# Substitutions in an antibody Fv against a Bacillales SnoaL-like protein

A loop phenylalanine marks this site on the target, a SnoaL-like domain-containing protein from Bacillales. It belongs to a hydrophobic patch that meets three consecutive aromatic residues in CDR-H3 of the starting Fv.

Target sequence: MSRSNQATPVLNPQDMNAAFAAAFNSGQIANLLALYEPDAVLMDHAGNEMRGTEAIRKALEQLLQIKGTMISTNVYCVLQGDLALLRAHFVIDTTAPDGSTTQLVGHTSEIVRKQLDGSWLYVIDHPFGADLLHHAG

Starting Fv: VH: QVQLVQSGAEVKKPGASVKVSCKAFGFISSGDLIHWVRQAPGQGLEWVGWITIYTGDPRYAQKFQGRVTMTRDTSISTAYMELSRLRSDDTAVYYCARNLFYFGIGFDSWGQGTMVTVSS VL: DIQMTQSPSSVSASVGDRVTIACQASQYISDNLNWYQQRPGKAPQLLIYKADNLQSGVPSRFSGSGSGTDFTLTINSLQPEDFATYYCQQEIFFIGTFGGGTKLEIK

This is the structural model for those sequences.
């Protein structure tokens, strides 16, 4: 049977990061990529930009190597026209092959855009964009 | 870039414990993992485990389960590795290294290493 | 556990030579393989991540290739500073398993 609720278009921007978590939990790269505009940018904390579908695919394939379950809780959604600024906190509960568990977390910032069909997609995704950042002088 | 600075060399007797520190300077986020890797004299690199500075949740290589404890102090951006019930074959240089779990970027910053010598 | 096997364990070469180092994983690891250089008495340094991505600041004479279980590090036009030991490392499941190393000696 299909995984349609994990690939279902997101109709409210507040739900984007929960949809990302559902897509991650599906283990299917196509479900994650479906959440991004073709020209979207995925950022890392070192300032590198992964632009466009193929660069984002490579990054998300690495993320999918994590054996675990993600929960993402949206903290705020600031809607302005067809754009929304999102902030979320995600947690991945991971299990090693030996059965031990650890938590991985991120504090995100994202820009999402409303599409012509009323769905929302990521334009800018920074999985650590709201983390406390420290730059050596 | 993250810079990692480790505590100084240690000489220990068999059966003792050693605690090595690794202080991180620069770009720090919740996605940063601090790994510990050791290298016995003349030997290759051996992964010991990792900890996040943010959550403090560690993961250990199976070989070290029960003898290693990794901790951190977020107020000073420092990770620690403690190895107990030391044996002569624990003599090695212990490195800390940084990795970001979300992206496959390898261990892109390494500490200078801490020599731990275990001898009678 | 994934085992990483490097070959050769050592190689002697002259400045200007092309050197190739192989790394095999016991299981499929896609492109999740990194290469490190360790000069005597120094910490390792990242050269290549995700099989073929050159780390910032690494000279272009270094390159990586491969996917699945078989990977290669290539050094074109060997320089005196390339005398070092080279390690491959798989990075899936957050377990950083290293190969046994390849010592490159300059003739």
């Amino acid at each position: 049977m299909s995984r349609s609720n994990q690939a279902t278009p997101v109709l409210n921007p507040q739900d984007m990061n929960a949809a990302f978590a559902a897509a991650f939990n599906s283990g299917q790269i196509a479900n994650l990529l479906a959440l991004y505009e073709p020209d979207a940018v995925l950022m890392d904390h070192a300032g590198n930009e992964m632009r466009g579908t193929e660069a984002i695919r490579k990054a998300l394939e690495q993320l999918l190597q994590i054996k675990g379950t993600m929960i993402s809780t949206n903290v705020y959604c600031v809607l302005q026209g067809d754009l929304a600024l999102l902030r979320a906190h995600f947690v991945i509960d991971t299990t090693a092959p030996d059965g031990s568990t650890t938590q991985l977390v991120g504090h995100t910032s994202e820009i999402v855009r409303k599409q012509l069909d009323g769905s929302w997609l990521y334009v800018i995704d920074h999985p650590f964009g709201a983390d406390l950042l420290h730059h050596a002088g | 870039q993250v810079q990692l600075v480790q505590s100084g060399a240690e000489v220990k007797k068999p059966g003792a414990s050693v605690k090595v520190s690794c202080k991180a300077f620069g770009f720090i986020s919740s996605g940063d993992l601090i790994h510990w890797v050791r290298q016995a004299p003349g030997q290759g690199l051996e992964w010991v485990g990792w900890i996040t500075i943010y959550t403090g949740d560690p993961r250990y290589a199976q070989k070290f389960q029960g003898r290693v404890t990794m901790t951190r102090d977020t107020s000073i951006s420092t990770a620690y590795m403690e190895l107990s019930r030391l044996r002569s074959d624990d003599t090695a240089v212990y490195y800390c290294a940084r990795n970001l779990f979300y992206f496959g970027i390898g261990f892109d910053s390494w500490g200078q290493g801490t020599m731990v010598t275990v001898s009678s | 556990d994934i085992q990483m096997t490097q070959s050769p364990s050592s190689v002697s070469a002259s400045v200007g030579d092309r050197v190739t180092i192989a790394c095999q994983a016991s299981q499929y690891i896609s492109d999740n393989l990194n290469w490190y250089q360790q000069r005597p008495g120094k910490a390792p340094q990242l050269l290549i991540y995700k099989a073929d991505n050159l780390q910032s600041g690494v000279p272009s004479r270094f390159s990586g290739s491969g996917s699945g279980t078989d990977f290669t590090l290539t050094i074109n036009s060997l320089q005196p500073e390339d005398f070092a030991t080279y390690y491959c490392q798989q990075e899936i499941f957050f377990i950083g398993t290293f190969g046994g190393g390849t010592k490159l000696e300059i003739k």

Structures and substitution effects are all inferred from computational predictions, and none is measured. Numbering runs sequentially along each chain, and binder residues are labelled heavy or light.

## Heavy F101E

Heavy F101 in CDR-H3 rests against target F90, L104, V105 and F128. The F101E variant is predicted to be strongly affinity-lowering. It has no reliably modelled pose, probably because a carboxylate is costly to bury among nonpolar side chains. The start remains the working design.

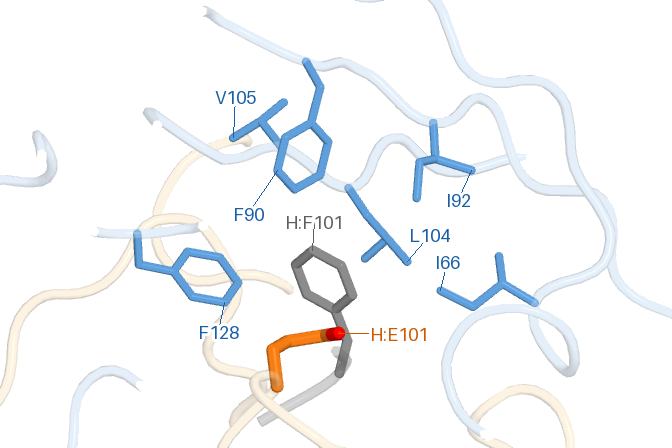
Heavy F101E is overlaid on the earlier pose near target F90, L104 and F128, with the old side chain gray, the new one orange and target residues blue. In every panel, a dashed line is a polar contact in that particular model; the text follows the consensus of the predictions, so the two can differ.

## Heavy D32Y and Y54S

Heavy D32 in CDR-H1 hydrogen-bonds to target H45, while heavy Y54 in CDR-H2 lies against target V105 and hydrogen-bonds to H107. Between the working design and this variant, neither is predicted to be the better binder, so the pair is not kept.

Heavy Y32 both bonds to and leans on target H45, whereas heavy S54 only grazes target V105. A gain may offset a loss, or both changes may matter little.

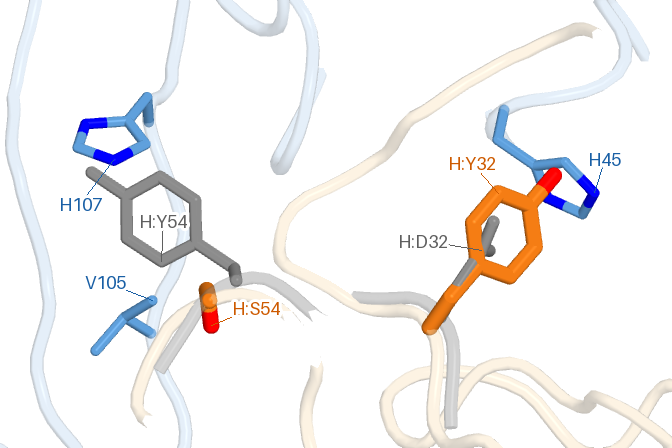
Heavy D32Y and Y54S are shown with target H45, V105 and H107.

## Light I95E

Light I95 in CDR-L3 has no consistent target contact at this stage. Versus the working design, I95E is predicted to bind far worse. Its placement is uncertain and contacts offer no explanation, though repulsion from nearby target D98 is conceivable.

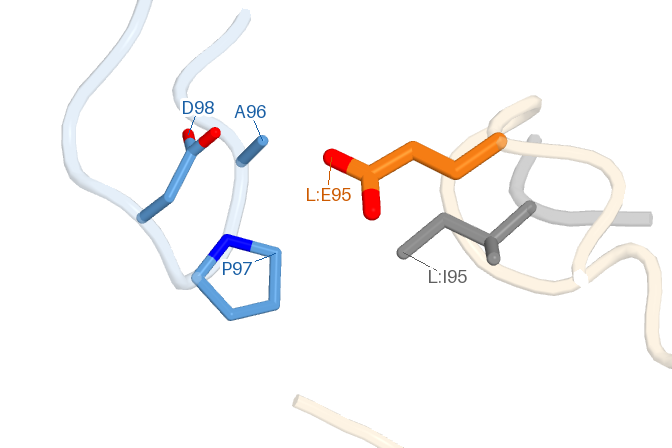
Light I95E is shown with target A96, P97 and D98.

## Heavy P58Q

Heavy P58 in CDR-H2 just brushes target T102. The P58Q variant is computed to be affinity-lowering. No dependable pose emerges, and with so little contact to lose, proline may matter mainly by restraining the backbone.

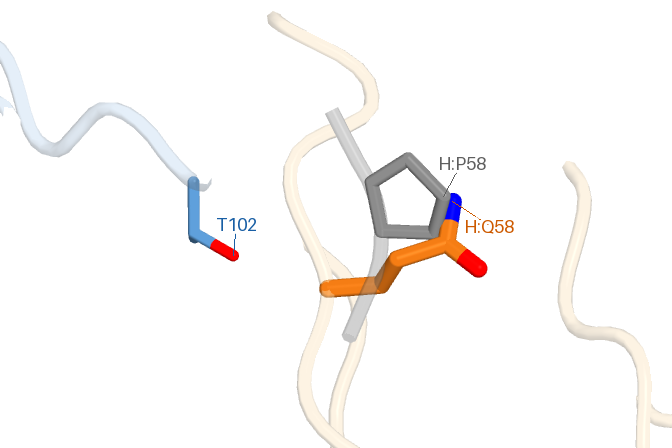
Heavy P58Q is shown beside target T102.

## Heavy F101W

Tryptophan replaces heavy F101, the ring against target F90, L104, V105 and F128. Of the working design and the F101W variant, the better predicted binder is the variant, which is carried forward.

The indole keeps target F90, L104 and F128, trading V105 for I66 and I92. Elsewhere, heavy S29 gains a hydrogen bond to target H45, heavy F103 exchanges target A59 for F128, and heavy T55 loses its bond to the target Q103 backbone. Broader hydrophobic coverage plausibly helps, at least in this background.

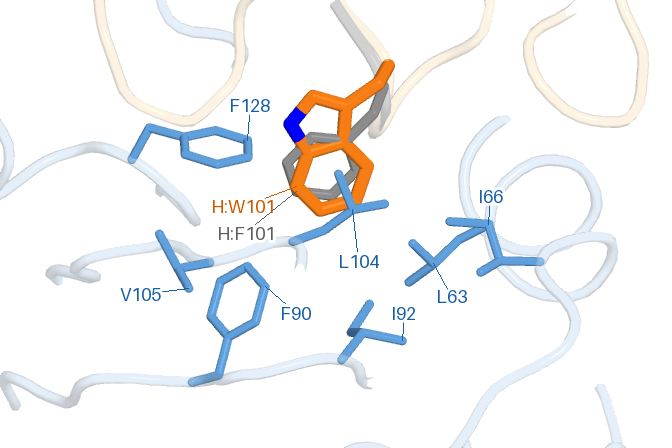
Heavy F101W is shown among target I66, F90, I92, L104 and F128.

## Heavy G31F

Heavy G31 in CDR-H1 makes only glancing contact with target H45, F128 and D131. Against the working design, G31F is expected to bind far worse. The complex cannot be modelled with confidence. There may be no room for a ring, or the loop may need glycine's backbone freedom.

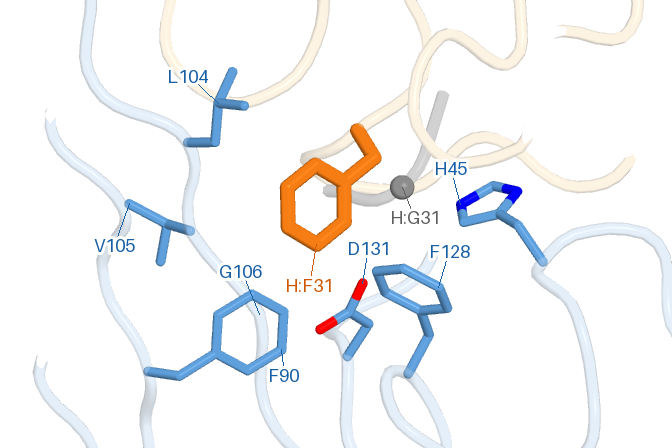
Heavy G31F is shown near target H45, F128 and D131.

## Heavy L100F

Heavy L100 in CDR-H3 currently touches target D44 and H45. The L100F variant is predicted to be affinity-enhancing and becomes the working design.

The new ring contacts target H45 and F128, whose flat side chains may suit an aromatic partner. Heavy I105 also reaches target H45, while heavy S29 and D32 let go of it. Heavy T55 regains its bond to target Q103, and heavy F103 its contact with target A59.

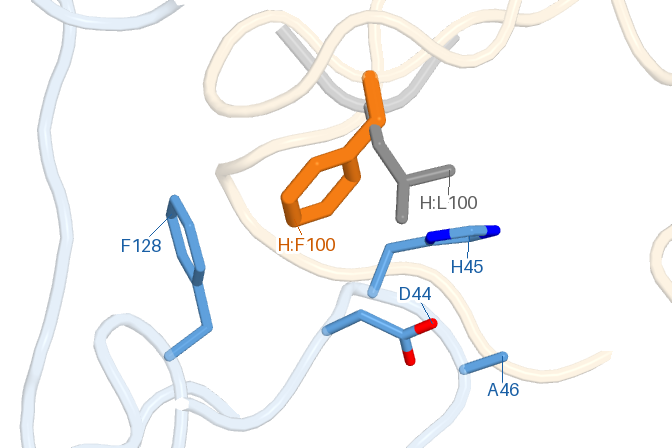
Heavy L100F is shown with target D44, H45 and F128.

## Heavy Y102L

Heavy Y102 in CDR-H3 sits among target L63, F90, P127 and F128. Of the two, the working design is predicted to bind better than the Y102L variant. Leucine keeps all these partners except target F90, and heavy F100 loses target F128. The shorter side chain probably underfills the space.

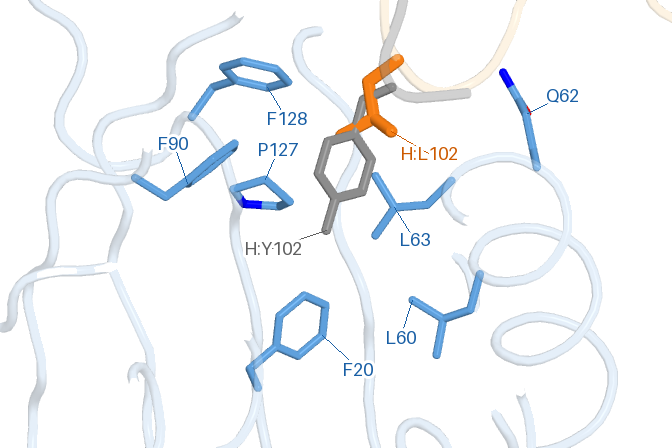
Heavy Y102L is shown among target L63, F90, P127 and F128.

## Heavy R59A and W101F

Heavy R59 in CDR-H2 leans on target A96, and heavy W101 covers target I66, F90, I92, L104 and F128. Versus the working design, this variant is predicted to bind better, and both substitutions are carried forward.

Heavy A59 only skims target A96, P97 and D98, while heavy F101 resumes its original contacts. The backbones of heavy G26 and Y60 gain hydrogen bonds to target A136 and D98, respectively, and heavy S29 meets target F128. Removing arginine's bulk may let the Fv settle differently, or phenylalanine may fit better beside heavy F100. Neither substitution can be credited alone.

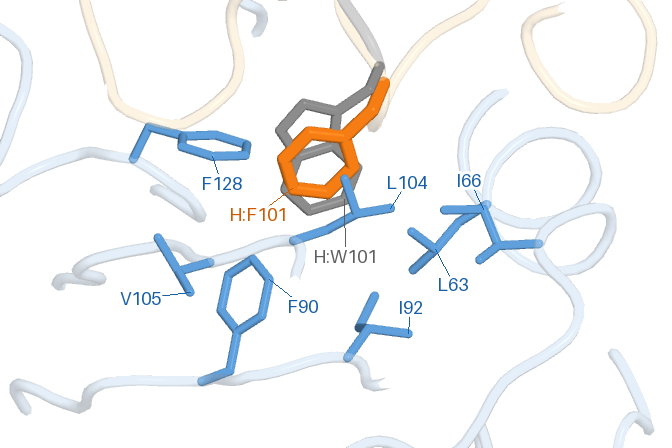
Heavy W101F is shown among target F90, L104, V105 and F128.

## Heavy L33A

Heavy L33 in CDR-H1 has no persistent contact with the target. The L33A variant is modelled as strongly affinity-lowering. Its binding geometry is unresolved, and direct contacts do not explain the drop. Leucine may brace the neighbouring loops.

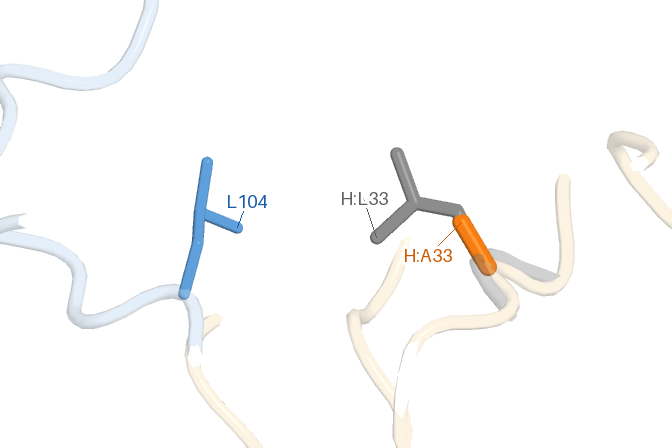
Heavy L33A is overlaid on the earlier pose near target L104.

## Heavy Y102F

This substitution removes the hydroxyl from heavy Y102, which contacts target L63, F90, P127 and F128. Of the working design and the Y102F variant, the working design is by far the better predicted binder.

The ring keeps the same partners, and only the backbone bond between heavy G26 and target A136 disappears. The hydroxyl seems to matter, but the contacts do not show why.

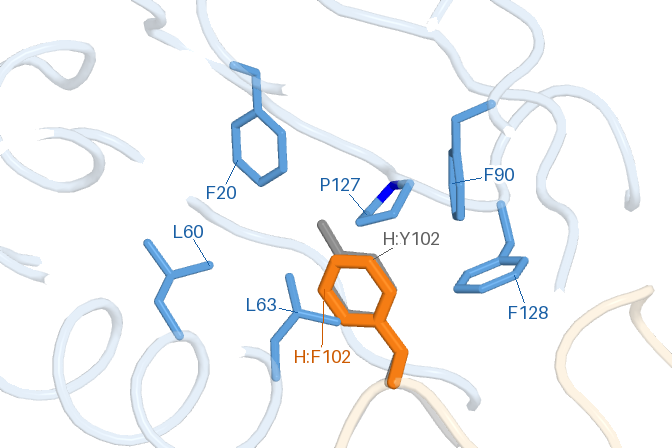
Heavy Y102F is shown with target L63, F90, P127 and F128.

## Heavy Y102L and light F94Y

Heavy Y102 again starts against target L63, F90, P127 and F128, while light F94 in CDR-L3 lies on target I66 and L104. Compared with the working design, the double variant is expected to bind far worse.

Heavy L102 misses target F90, while light Y94 keeps both partners. Light N32 gains a hydrogen bond to target Q62, and heavy S29 loses target F128. The leucine is a likely contributor, but it was tested alone in a different background, so the share due to light F94Y is unknown.

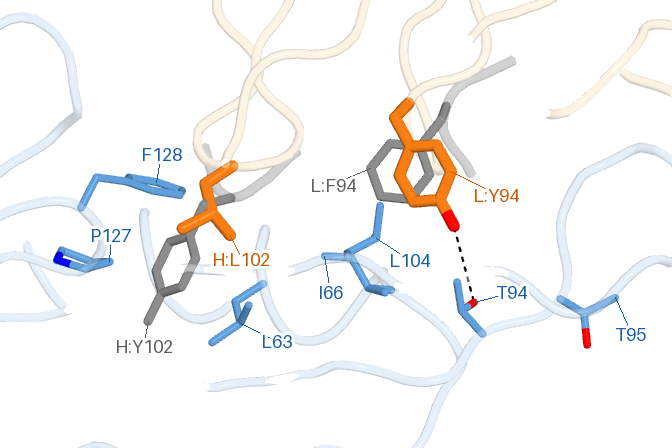
Heavy Y102L and light F94Y are shown with target L63, I66, L104 and F128.

## Light K50S

Light K50 in CDR-L2 now hydrogen-bonds to target Q62. The K50S variant is predicted to be affinity-lowering. Serine makes no lasting target contact and is probably too short to reach the glutamine. Heavy G26, S29 and S30 also lose contacts with target A136, F128 and V105, respectively, suggesting a wider shift.

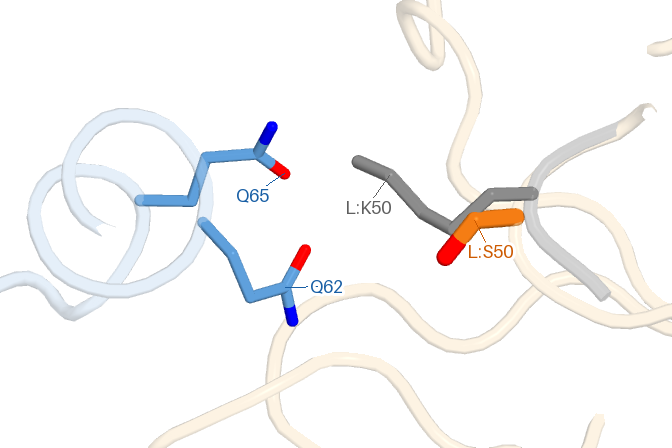
Light K50S is shown beside target Q62 and Q65.

## Heavy S29D

Heavy S29 in CDR-H1 nestles against target F128 and D131. Versus the working design, S29D is predicted to bind far worse. No trustworthy pose results, and charge repulsion from target D131 is a plausible cause.

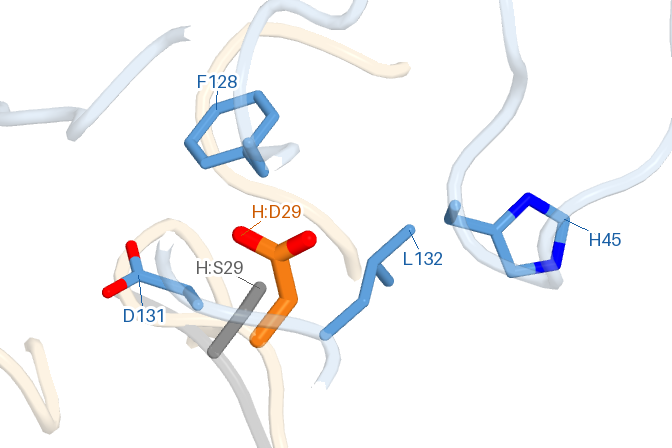
Heavy S29D is overlaid on the earlier pose near target H45, F128 and D131.

## The resulting design and the target's preferences

The best design in the series carries heavy R59A and L100F, with heavy position 101 back at phenylalanine. Its interface is confidently modelled, and it is predicted to bind far better than the start.

Final Fv: VH: QVQLVQSGAEVKKPGASVKVSCKAFGFISSGDLIHWVRQAPGQGLEWVGWITIYTGDPAYAQKFQGRVTMTRDTSISTAYMELSRLRSDDTAVYYCARNFFYFGIGFDSWGQGTMVTVSS VL: DIQMTQSPSSVSASVGDRVTIACQASQYISDNLNWYQQRPGKAPQLLIYKADNLQSGVPSRFSGSGSGTDFTLTINSLQPEDFATYYCQQEIFFIGTFGGGTKLEIK

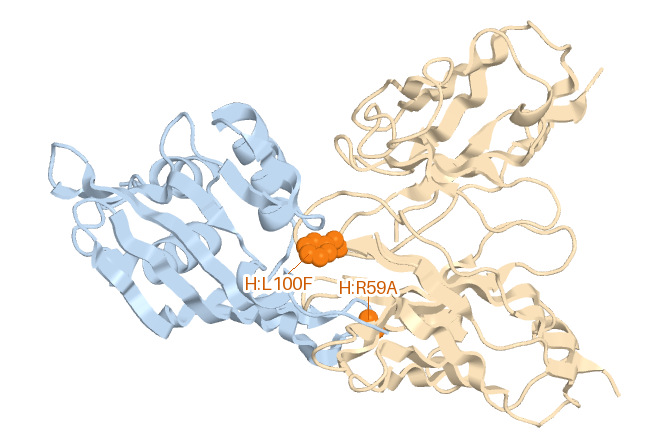
The final complex is shown with the target pale blue, the binder pale orange and side chains that differ from the start as orange spheres.

The predictions favor an aromatic CDR-H3 over the patch around target F90 and F128. That means phenylalanine at heavy 100, phenylalanine or tryptophan at heavy 101 depending on context, and tyrosine at heavy 102. Heavy F103 and light F94 extend the hydrophobic contact, though neither is varied alone.

Around this core, they favor small, uncharged residues at heavy 29 and 31 and a lysine at light 50 that can reach target Q62. Alanine at heavy 59 is supported only as part of a pair. Heavy L33, heavy P58 and light I95 are worth keeping despite little direct contact when tested.

The changes to avoid are acidic residues at heavy 29, heavy 101 or light 95, bulk at heavy 31, and trimming heavy Y102, even by its hydroxyl alone.